Mutating a nanobody against a DUF6915 family protein

The target is a DUF6915 family protein from Alphaproteobacteria, possibly a single domain of it: MAHCYYHAVSSARKWGGDPVEYQHLHDWFDESKMLLADFRHRALRHHAEGIWKLQQNFGTTLLLSTGRIVPVRLIGEQHVLEDLGRIPSFADWALRIQPERWMAPPSRIREVEVA

The starting nanobody, numbered sequentially along its chain, is: QVQLVETGGGSVQAGDSLTLSCAASERISSFYEMGWYRQVPGKEREPVAALYVKYDHANYADSVEGRFTISRDNAKNTMYLRMSSLKPEDTAVYYCAAKRRSRGDGPETYWGQGTQVTVSS

This is the structural model for those sequences.
């Protein structure tokens, strides 16, 4: 995808190797486009906790064909910084959502009903 | 569990060609990377070729660039390594490998049992 390839080229400029070696990491951030087709899809993964999850999925290091070892955290930070200009937390995204009644389970209401 | 089975190894003369096969128990598209590694006794396993599956892109070690070609047959769940202009230095046990992301604990990496390639002068 053209957008994800731009990030991979940027990674290769920073740390060497072939852009394709980075591509699976960058693709992962944008998978949420399948759920929401506008920039708000980034709320799912473009944050510090998303960068942590990237490492859980792909490991903490990337070994390039050049023999260089690149921390996956740095690649994740690069992606988020390039898209947003900052690295928010998950909370920074989530606090823009108003709490709603449906977010709480109805089981509490059912228990009181008997009384 | 994912299984990878290498076949096609053997003994050949310098200058000959040989094609290795790696049959996977799952679709190749389920992996983000597949590849070939080789190991000479007493040395660490070294990368030979890598296939970045989604983009159908291959990288090769400098020592094999221009001589080896990675390819695949999705219908057979099989990756290939065509080795041309073989040299005695290519003598090793060749392993295929596949990497899949996980939902925790880092990537899932699967290895075959290896196939011997011997190149005589």
């Amino acid at each position: 995808m053209a957008h994800c390839y731009y990030h991979a080229v940027s990674s290769a400029r920073k740390w060497g190797g072939d852009p394709v070696e980075y591509q699976h990491l960058h693709d992962w951030f944008d998978e949420s486009k399948m759920l929401l087709a506008d920039f708000r899809h980034r709320a799912l993964r473009h944050h510090a906790e998303g960068i942590w999850k990237l490492q859980q999925n792909f490991g903490t290091t990337l070994l390039l064909s050049t023999g260089r070892i690149v921390p996956v955290r740095l690649i994740g930070e690069q992606h988020v910084l390039e898209d947003l200009g900052r690295i928010p937390s998950f909370a920074d995204w989530a606090l823009r959502i108003q709490p709603e009644r449906w977010m709480a389970p109805p089981s509490r209401i059912r228990e009181v009903e008997v009384a | 569990q994912v299984q990878l089975v290498e076949t096609g190894g053997g003994s050949v003369q310098a200058g000959d060609s040989l094609t290795l096969s790696c049959a996977a128990s799952e679709r190749i598209s389920s992996f983000y990377e597949m590849g070939w590694y080789r190991q000479v006794p007493g040395k660490e396993r070294e990368p030979v070729a890598a296939l970045y599956v989604k983009y159908d892109h291959a990288n090769y070690a400098d020592s094999v660039e221009g001589r080896f070609t990675i390819s695949r047959d999705n219908a057979k769940n099989t990756m290939y390594l065509r080795m041309s202009s073989l040299k005695p230095e290519d003598t090793a046990v060749y392993y295929c490998a596949a990497k899949r992301r996980s939902r925790g604990d880092g990537p899932e990496t699967y290895w075959g049992q290896g196939t011997q390639v011997t190149v005589s002068s």

All structures and binding effects described here are predicted by computer, and none is measured in a laboratory.

The first variant, p.Tyr32Leu + p.Arg101Tyr, is predicted to bind far worse than the starting design. In the starting nanobody, Tyr32 of CDR1 rests against target His24 and Phe58. Arg101 of CDR3 lies along target Trp28, Asn57 and Phe58 and forms a salt bridge with Glu31, despite the like charge of target Arg45 nearby. The variant has no reliable modelled position on the target. Losing the flat ring at 32 or the positive charge at 101 could each be responsible.

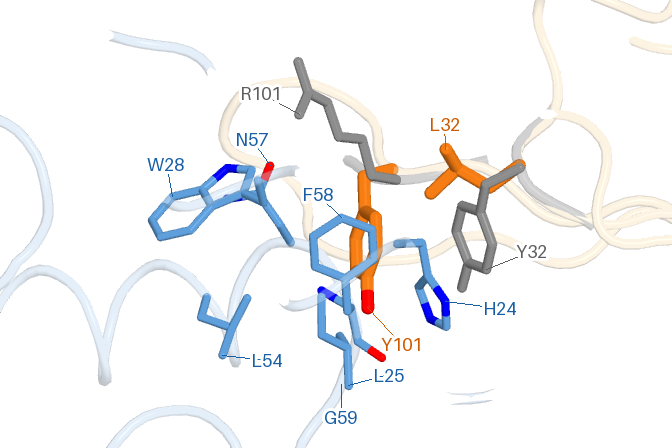
p.Arg101Tyr + p.Tyr32Leu overlaid on the earlier pose near target His24, Trp28 and Phe58, with old side chains gray, new ones orange and target residues blue. Dashes in these pictures mark polar contacts in a single prediction; a bond that most other predictions lack is treated as absent in the text.

With p.Tyr32Leu + p.Gly106Thr, computed binding drops sharply from the starting level. Gly106 in CDR3 makes a backbone-to-backbone hydrogen bond with target Gln56. Glycine allows close approaches and backbone angles that branched threonine may not. The new contacts cannot be determined, however, and the leucine at 32 remains an equally possible cause.

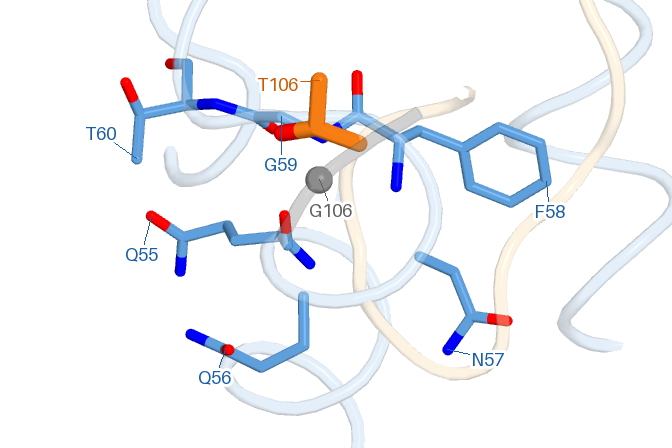
p.Gly106Thr overlaid on the earlier pose beside target Gln56, Asn57 and Phe58.

Next, p.Tyr52Phe + p.Gly106Tyr gives a much poorer predicted binder than the start. Tyr52 in CDR2 leans on Val20 and Glu21 in a target helix, and phenylalanine keeps its ring while dropping the hydroxyl. The more drastic change is at 106, where a bulky ring might crowd the backbone away from target Gln56. No trustworthy complex emerges to test that idea.

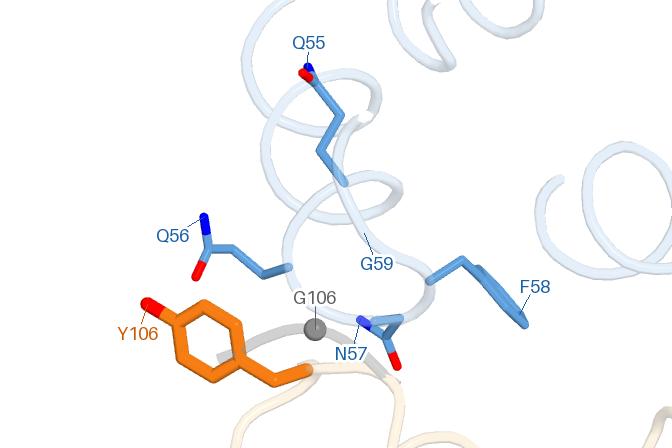
p.Gly106Tyr overlaid on the earlier pose near target Gln55, Gln56 and Asn57.

For p.Tyr32Asp + p.Gly106Tyr, the modelled interaction is much weaker than at the start. Aspartate offers a small, charged group where a ring covered target His24 and Phe58, and partly burying a charge is usually costly. With the glycine next to target Gln56 also replaced, the placement of the nanobody is uncertain and the two effects cannot be separated.

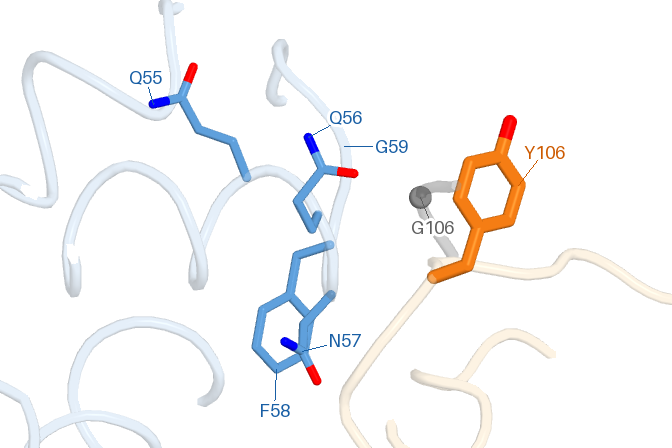
p.Gly106Tyr overlaid on the earlier pose along target residues Gln55 to Gly59.

The variant p.Arg101Phe + p.Ser102Tyr is predicted to bind far worse than the starting design. In CDR3, Ser102 hydrogen bonds to the backbone of target Gln56, and its own backbone pairs with that of Asn57. A tyrosine may be too large for so close an approach. Phenylalanine at 101 could suit the target's aromatic residues, but it cannot form the salt bridge with Glu31. The model settles on no clear arrangement.

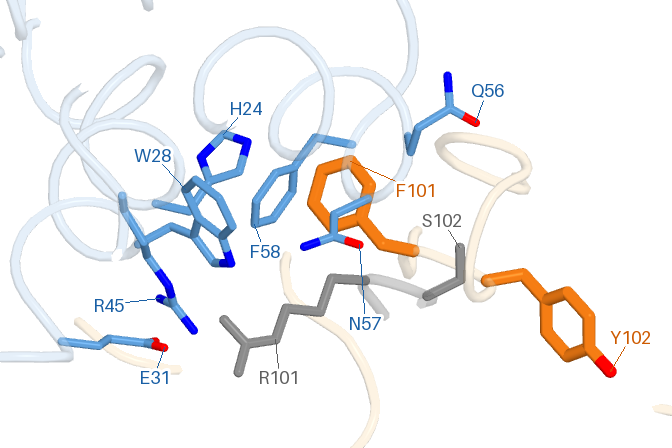
p.Arg101Phe + p.Ser102Tyr near target Trp28, Glu31, Asn57 and Phe58.

Computed binding also falls steeply with p.Asp105Asn + p.Pro107Gln. In CDR3, Asp105 only grazes target Gln56, while Pro107 sits against Phe58. Glutamine replaces that compact, nonpolar ring with a long polar chain, and asparagine removes a negative charge. Either could unsettle the loop, though the variant's contacts are too uncertain to read. The starting nanobody is still the best design so far.

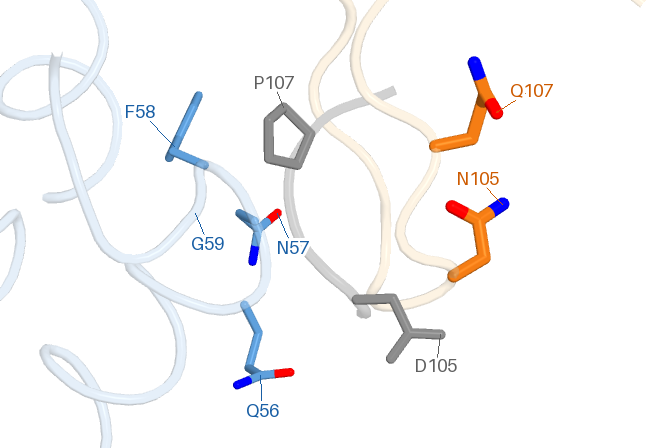
p.Pro107Gln + p.Asp105Asn overlaid on the earlier pose beside target Gln56 and Phe58.

With p.Tyr52His + p.Asn59Thr, both in CDR2, the modelled interaction gets stronger. His52 keeps the tyrosine's contacts with target Val20 and Glu21 using a smaller, more polar ring. Asn59 only skimmed this area, whereas Thr59 settles against target Asp18 and Glu21, perhaps because its branched side chain fills the space better.

Elsewhere, framework Pro47 meets target Leu63 and binder Tyr55 reaches target His24. Binder His57 loses its hydrogen bond to Asp18, and Arg101 its contact with Trp28. Both mutations are carried forward.

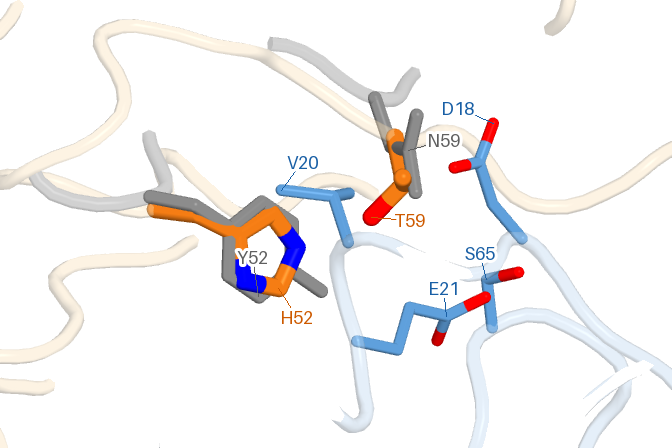
p.Asn59Thr + p.Tyr52His beside target Asp18, Val20, Glu21 and Ser65.

Adding p.Arg103Ser + p.Gly104Ser in CDR3 makes a better predicted binder than the best design so far. Arg103, whose backbone hydrogen bonds to target Lys53 in the starting design, only brushes it after the CDR2 changes. Ser103 regains that bond, and removing a positive charge near a lysine may also help. Ser104, like the glycine before it, makes only slight contact with target Gln56. Both serines are kept.

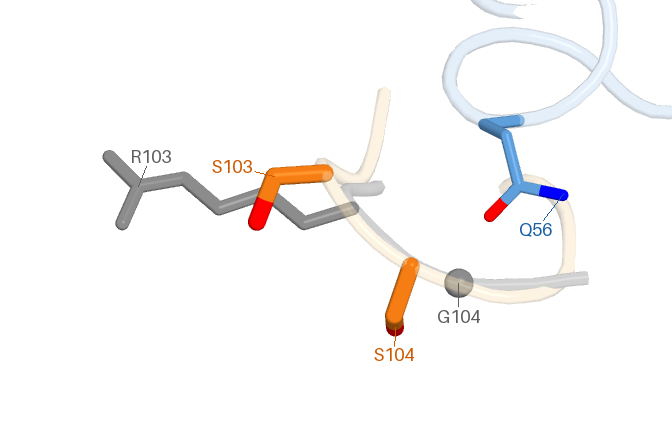
p.Arg103Ser + p.Gly104Ser shown with target Gln56.

Computed binding goes up again with p.Tyr32Phe + p.Ser102Gly + p.Pro107Ala + p.Thr109Glu. Phe32 retains the ring contacts with target His24 and Phe58, and Gly102 retains the backbone pairing with Asn57. Ala107 still touches Phe58 and adds its own backbone hydrogen bond with Asn57, plausibly because alanine has the amide hydrogen that proline lacks.

Position 109 in CDR3 has no lasting target contact before or after, and Ser103 loses its bond to target Lys53. The new backbone bond is an attractive explanation, but no mutation is tested alone. This variant becomes the best design so far.

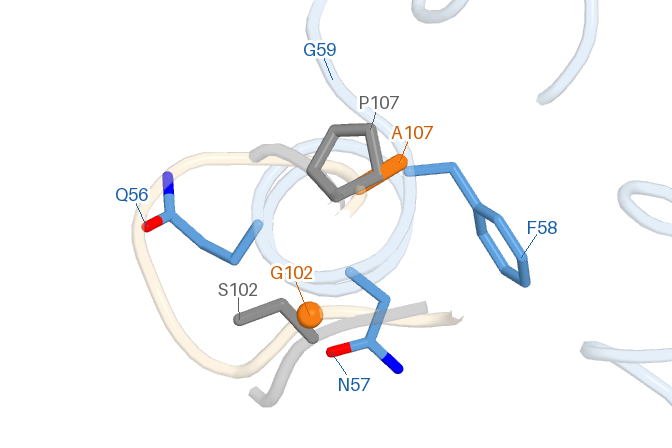
p.Pro107Ala + p.Ser102Gly beside target Gln56, Asn57 and Phe58.

The combination p.Phe32Met + p.Tyr55Arg + p.Thr59Asn + p.Ala107Val is predicted to bind far worse than the best design so far. Tyr55 in CDR2 spreads over target Val20, Gln23, His24 and Asp27, and hydrogen bonds to Asp27. Arginine might pair with that acid, but would probably cover the helix less well. The variant also gives up the ring at 32 and the threonine at 59, and adds bulk beside target Phe58. Without a dependable model of the complex, the cause stays open.

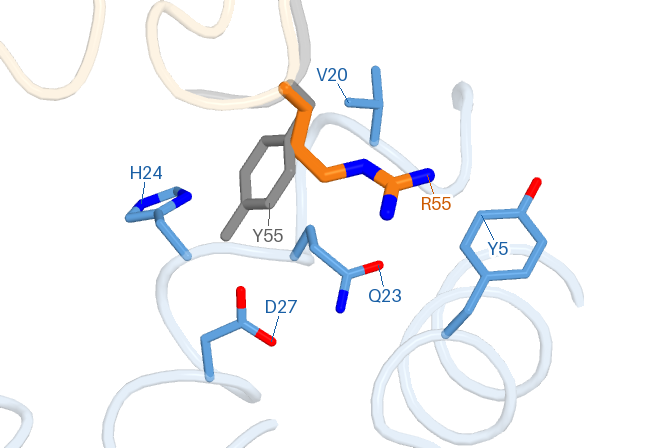
p.Tyr55Arg overlaid on the earlier pose near target Val20, Gln23, His24 and Asp27.

With p.Lys54Arg + p.Thr59Asp + p.Gly102Leu + p.Asp105Asn, the modelled interaction gets much weaker. Lys54 in CDR2 forms a salt bridge with target Asp27, which arginine could in principle preserve, and Asp105 is peripheral. The likelier problems are Asp59, which would face the negative charges of target Asp18 and Glu21, and Leu102, which could crowd the backbone pairing with Asn57. These are inferences from the old contacts, since the new ones are unresolved.

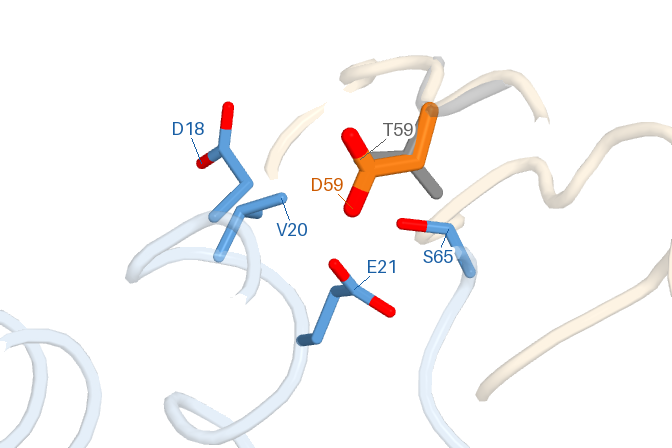
p.Thr59Asp overlaid on the earlier pose beside target Asp18 and Glu21.

The variant p.Phe32Tyr + p.Thr59Asn + p.Arg101Asp + p.Gly102Arg is a far poorer predicted binder than the best design so far. The first two mutations restore starting residues. Asp101 reverses the charge facing target Glu31, and Arg102 puts a long side chain where the backbone meets Asn57. The model cannot place this variant reliably, which suggests that neither shifting the arginine along the loop nor offering an acid to target Arg45 makes up for the losses.

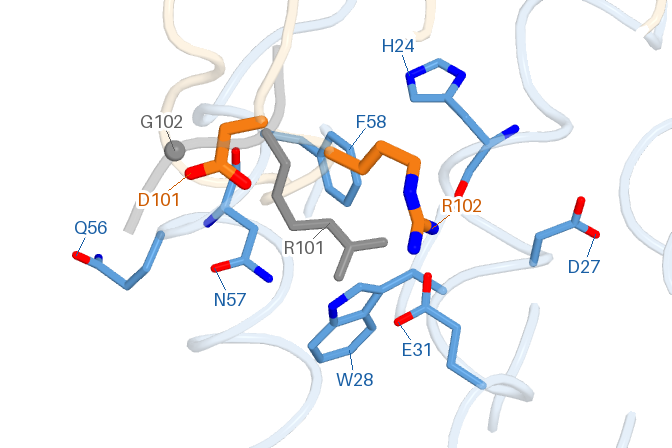
p.Arg101Asp + p.Gly102Arg overlaid on the earlier pose near target Glu31, Asn57 and Phe58.

Computed binding goes down with p.Ser104Ile + p.Asp105Ser. Both original residues only skim target Gln56; Ile104 does the same, and Ser105 has no persistent contact. Further along CDR3, Gly106 and Ala107 lose their backbone bonds to target Gln56 and Asn57. Binder Tyr55 gains a hydrogen bond to the His24 backbone, Arg101 gains one to Asn57, and Pro47 touches target Gly67, but these apparently do not compensate. Residues that hardly meet the target may still shape the loop that does.

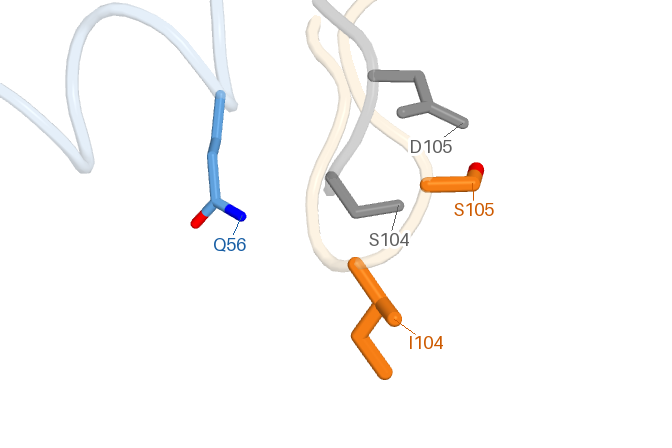
p.Ser104Ile + p.Asp105Ser shown with target Gln56.

For p.Lys54His + p.Arg101Met, the modelled interaction is far weaker than that of the best design so far. Histidine is shorter than lysine and mostly neutral, making it a poor partner for target Asp27. Methionine could still lie along target Asn57 and Phe58, but offers no charge to Glu31. No credible complex is found, consistent with the salt bridges mattering, although their separate contributions are unknown.

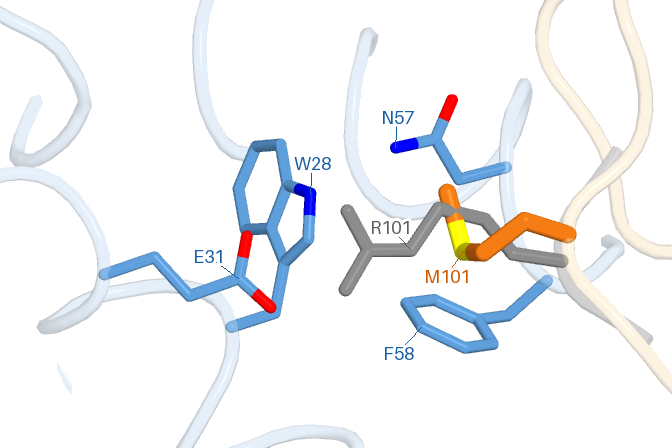
p.Arg101Met overlaid on the earlier pose near target Trp28, Glu31, Asn57 and Phe58.

Restoring two starting residues with p.His52Tyr + p.Ser103Arg gives a variant that is predicted to bind worse than the best design so far. Tyr52 meets target Val20 and Glu21 just as histidine does, and Arg103, like serine, only brushes Lys53, Gln56 and Asn57. The contacts do not explain the decline, though it suggests that at least one of the two smaller residues is useful.

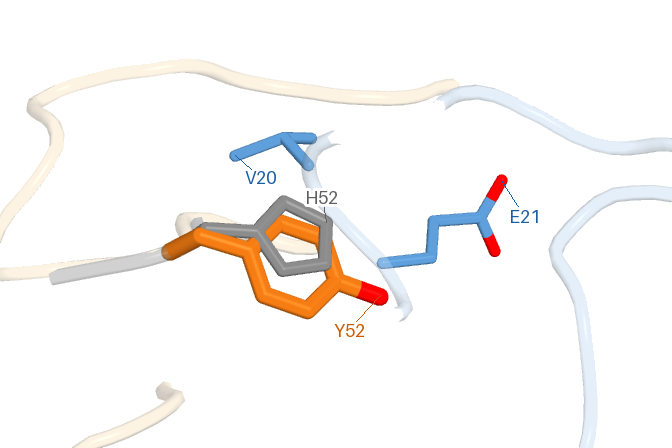
p.His52Tyr beside target Val20 and Glu21.

Another return to starting residues, p.Thr59Asn + p.Gly102Ser, sends computed binding far down. Thr59 lies against target Asp18 and Glu21, and Gly102 pairs with the Asn57 backbone, but the variant has no well-defined placement. Asn59 and Ser102 are both accommodated in the starting complex, so their effect seems to depend on the other mutations now present.

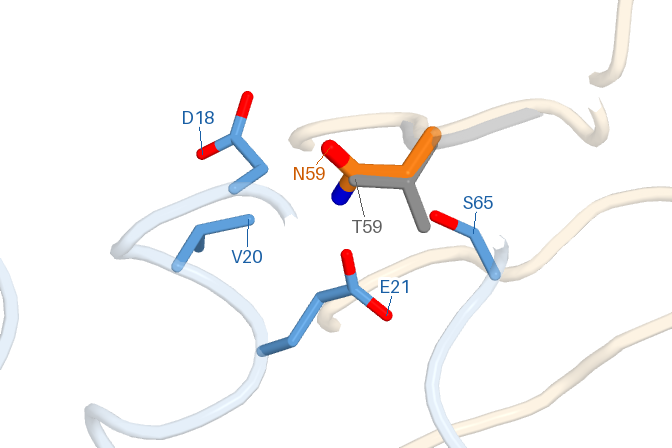
p.Thr59Asn overlaid on the earlier pose near target Asp18, Val20 and Glu21.

The variant p.Phe32Pro + p.Lys54Ser + p.Gly102Ala + p.Ser103Phe is a much poorer predicted binder than the best design so far. Proline removes the aromatic ring from target His24 and Phe58 and may distort CDR1, while serine cannot form the salt bridge with Asp27. The other two mutations add bulk to CDR3 near target Asn57. The resulting model is too uncertain to single out a cause.

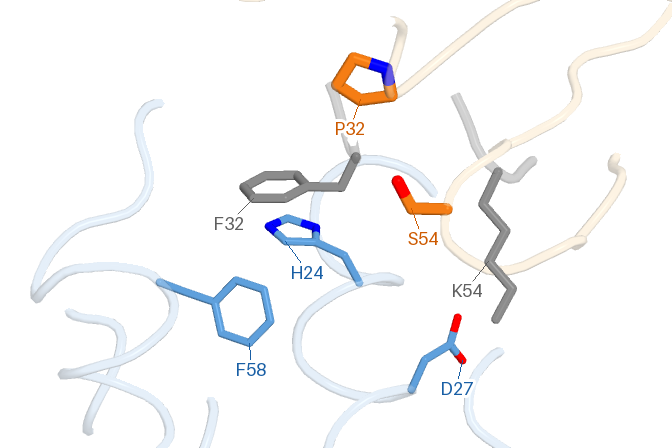
p.Phe32Pro + p.Lys54Ser shown with target His24, Asp27 and Phe58.

The best design overall carries p.Tyr32Phe + p.Tyr52His + p.Asn59Thr + p.Ser102Gly + p.Arg103Ser + p.Gly104Ser + p.Pro107Ala + p.Thr109Glu. It is predicted to bind far better than the starting nanobody, with a confidently modelled interface. Its sequence is: QVQLVETGGGSVQAGDSLTLSCAASERISSFFEMGWYRQVPGKEREPVAALHVKYDHATYADSVEGRFTISRDNAKNTMYLRMSSLKPEDTAVYYCAAKRRGSSDGAEEYWGQGTQVTVSS

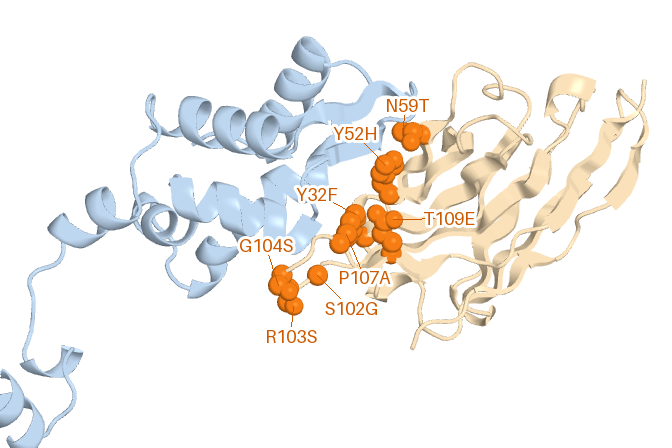
The whole final complex, with the target pale blue, the nanobody pale orange and side chains that differ from the start as orange spheres.

Against this target, the predictions favor an aromatic ring at binder position 32, covering target His24 and Phe58, and positive side chains at 54 and 101, where lysine and arginine pair with Asp27 and Glu31. They also favor Tyr55 across the helix from Val20 to Asp27, histidines at 52 and 57 against Val20, and compact Thr59 beside Asp18 and Glu21. Framework Pro47 adds contact with target Leu63 and Ser65.

In CDR3, the predictions favor small residues, with Gly102, Gly106 and Ala107 pairing through their backbones with target Gln56 and Asn57, and Ser103, Ser104 and Asp105 possibly supporting the loop's shape. They disfavor variants that add bulk to this loop, remove the ring at 32 or the positive charges, or place an acid opposite the target's acids. Because every variant changes several residues, these preferences are inferred from combinations, and the effect of any one mutation remains untested.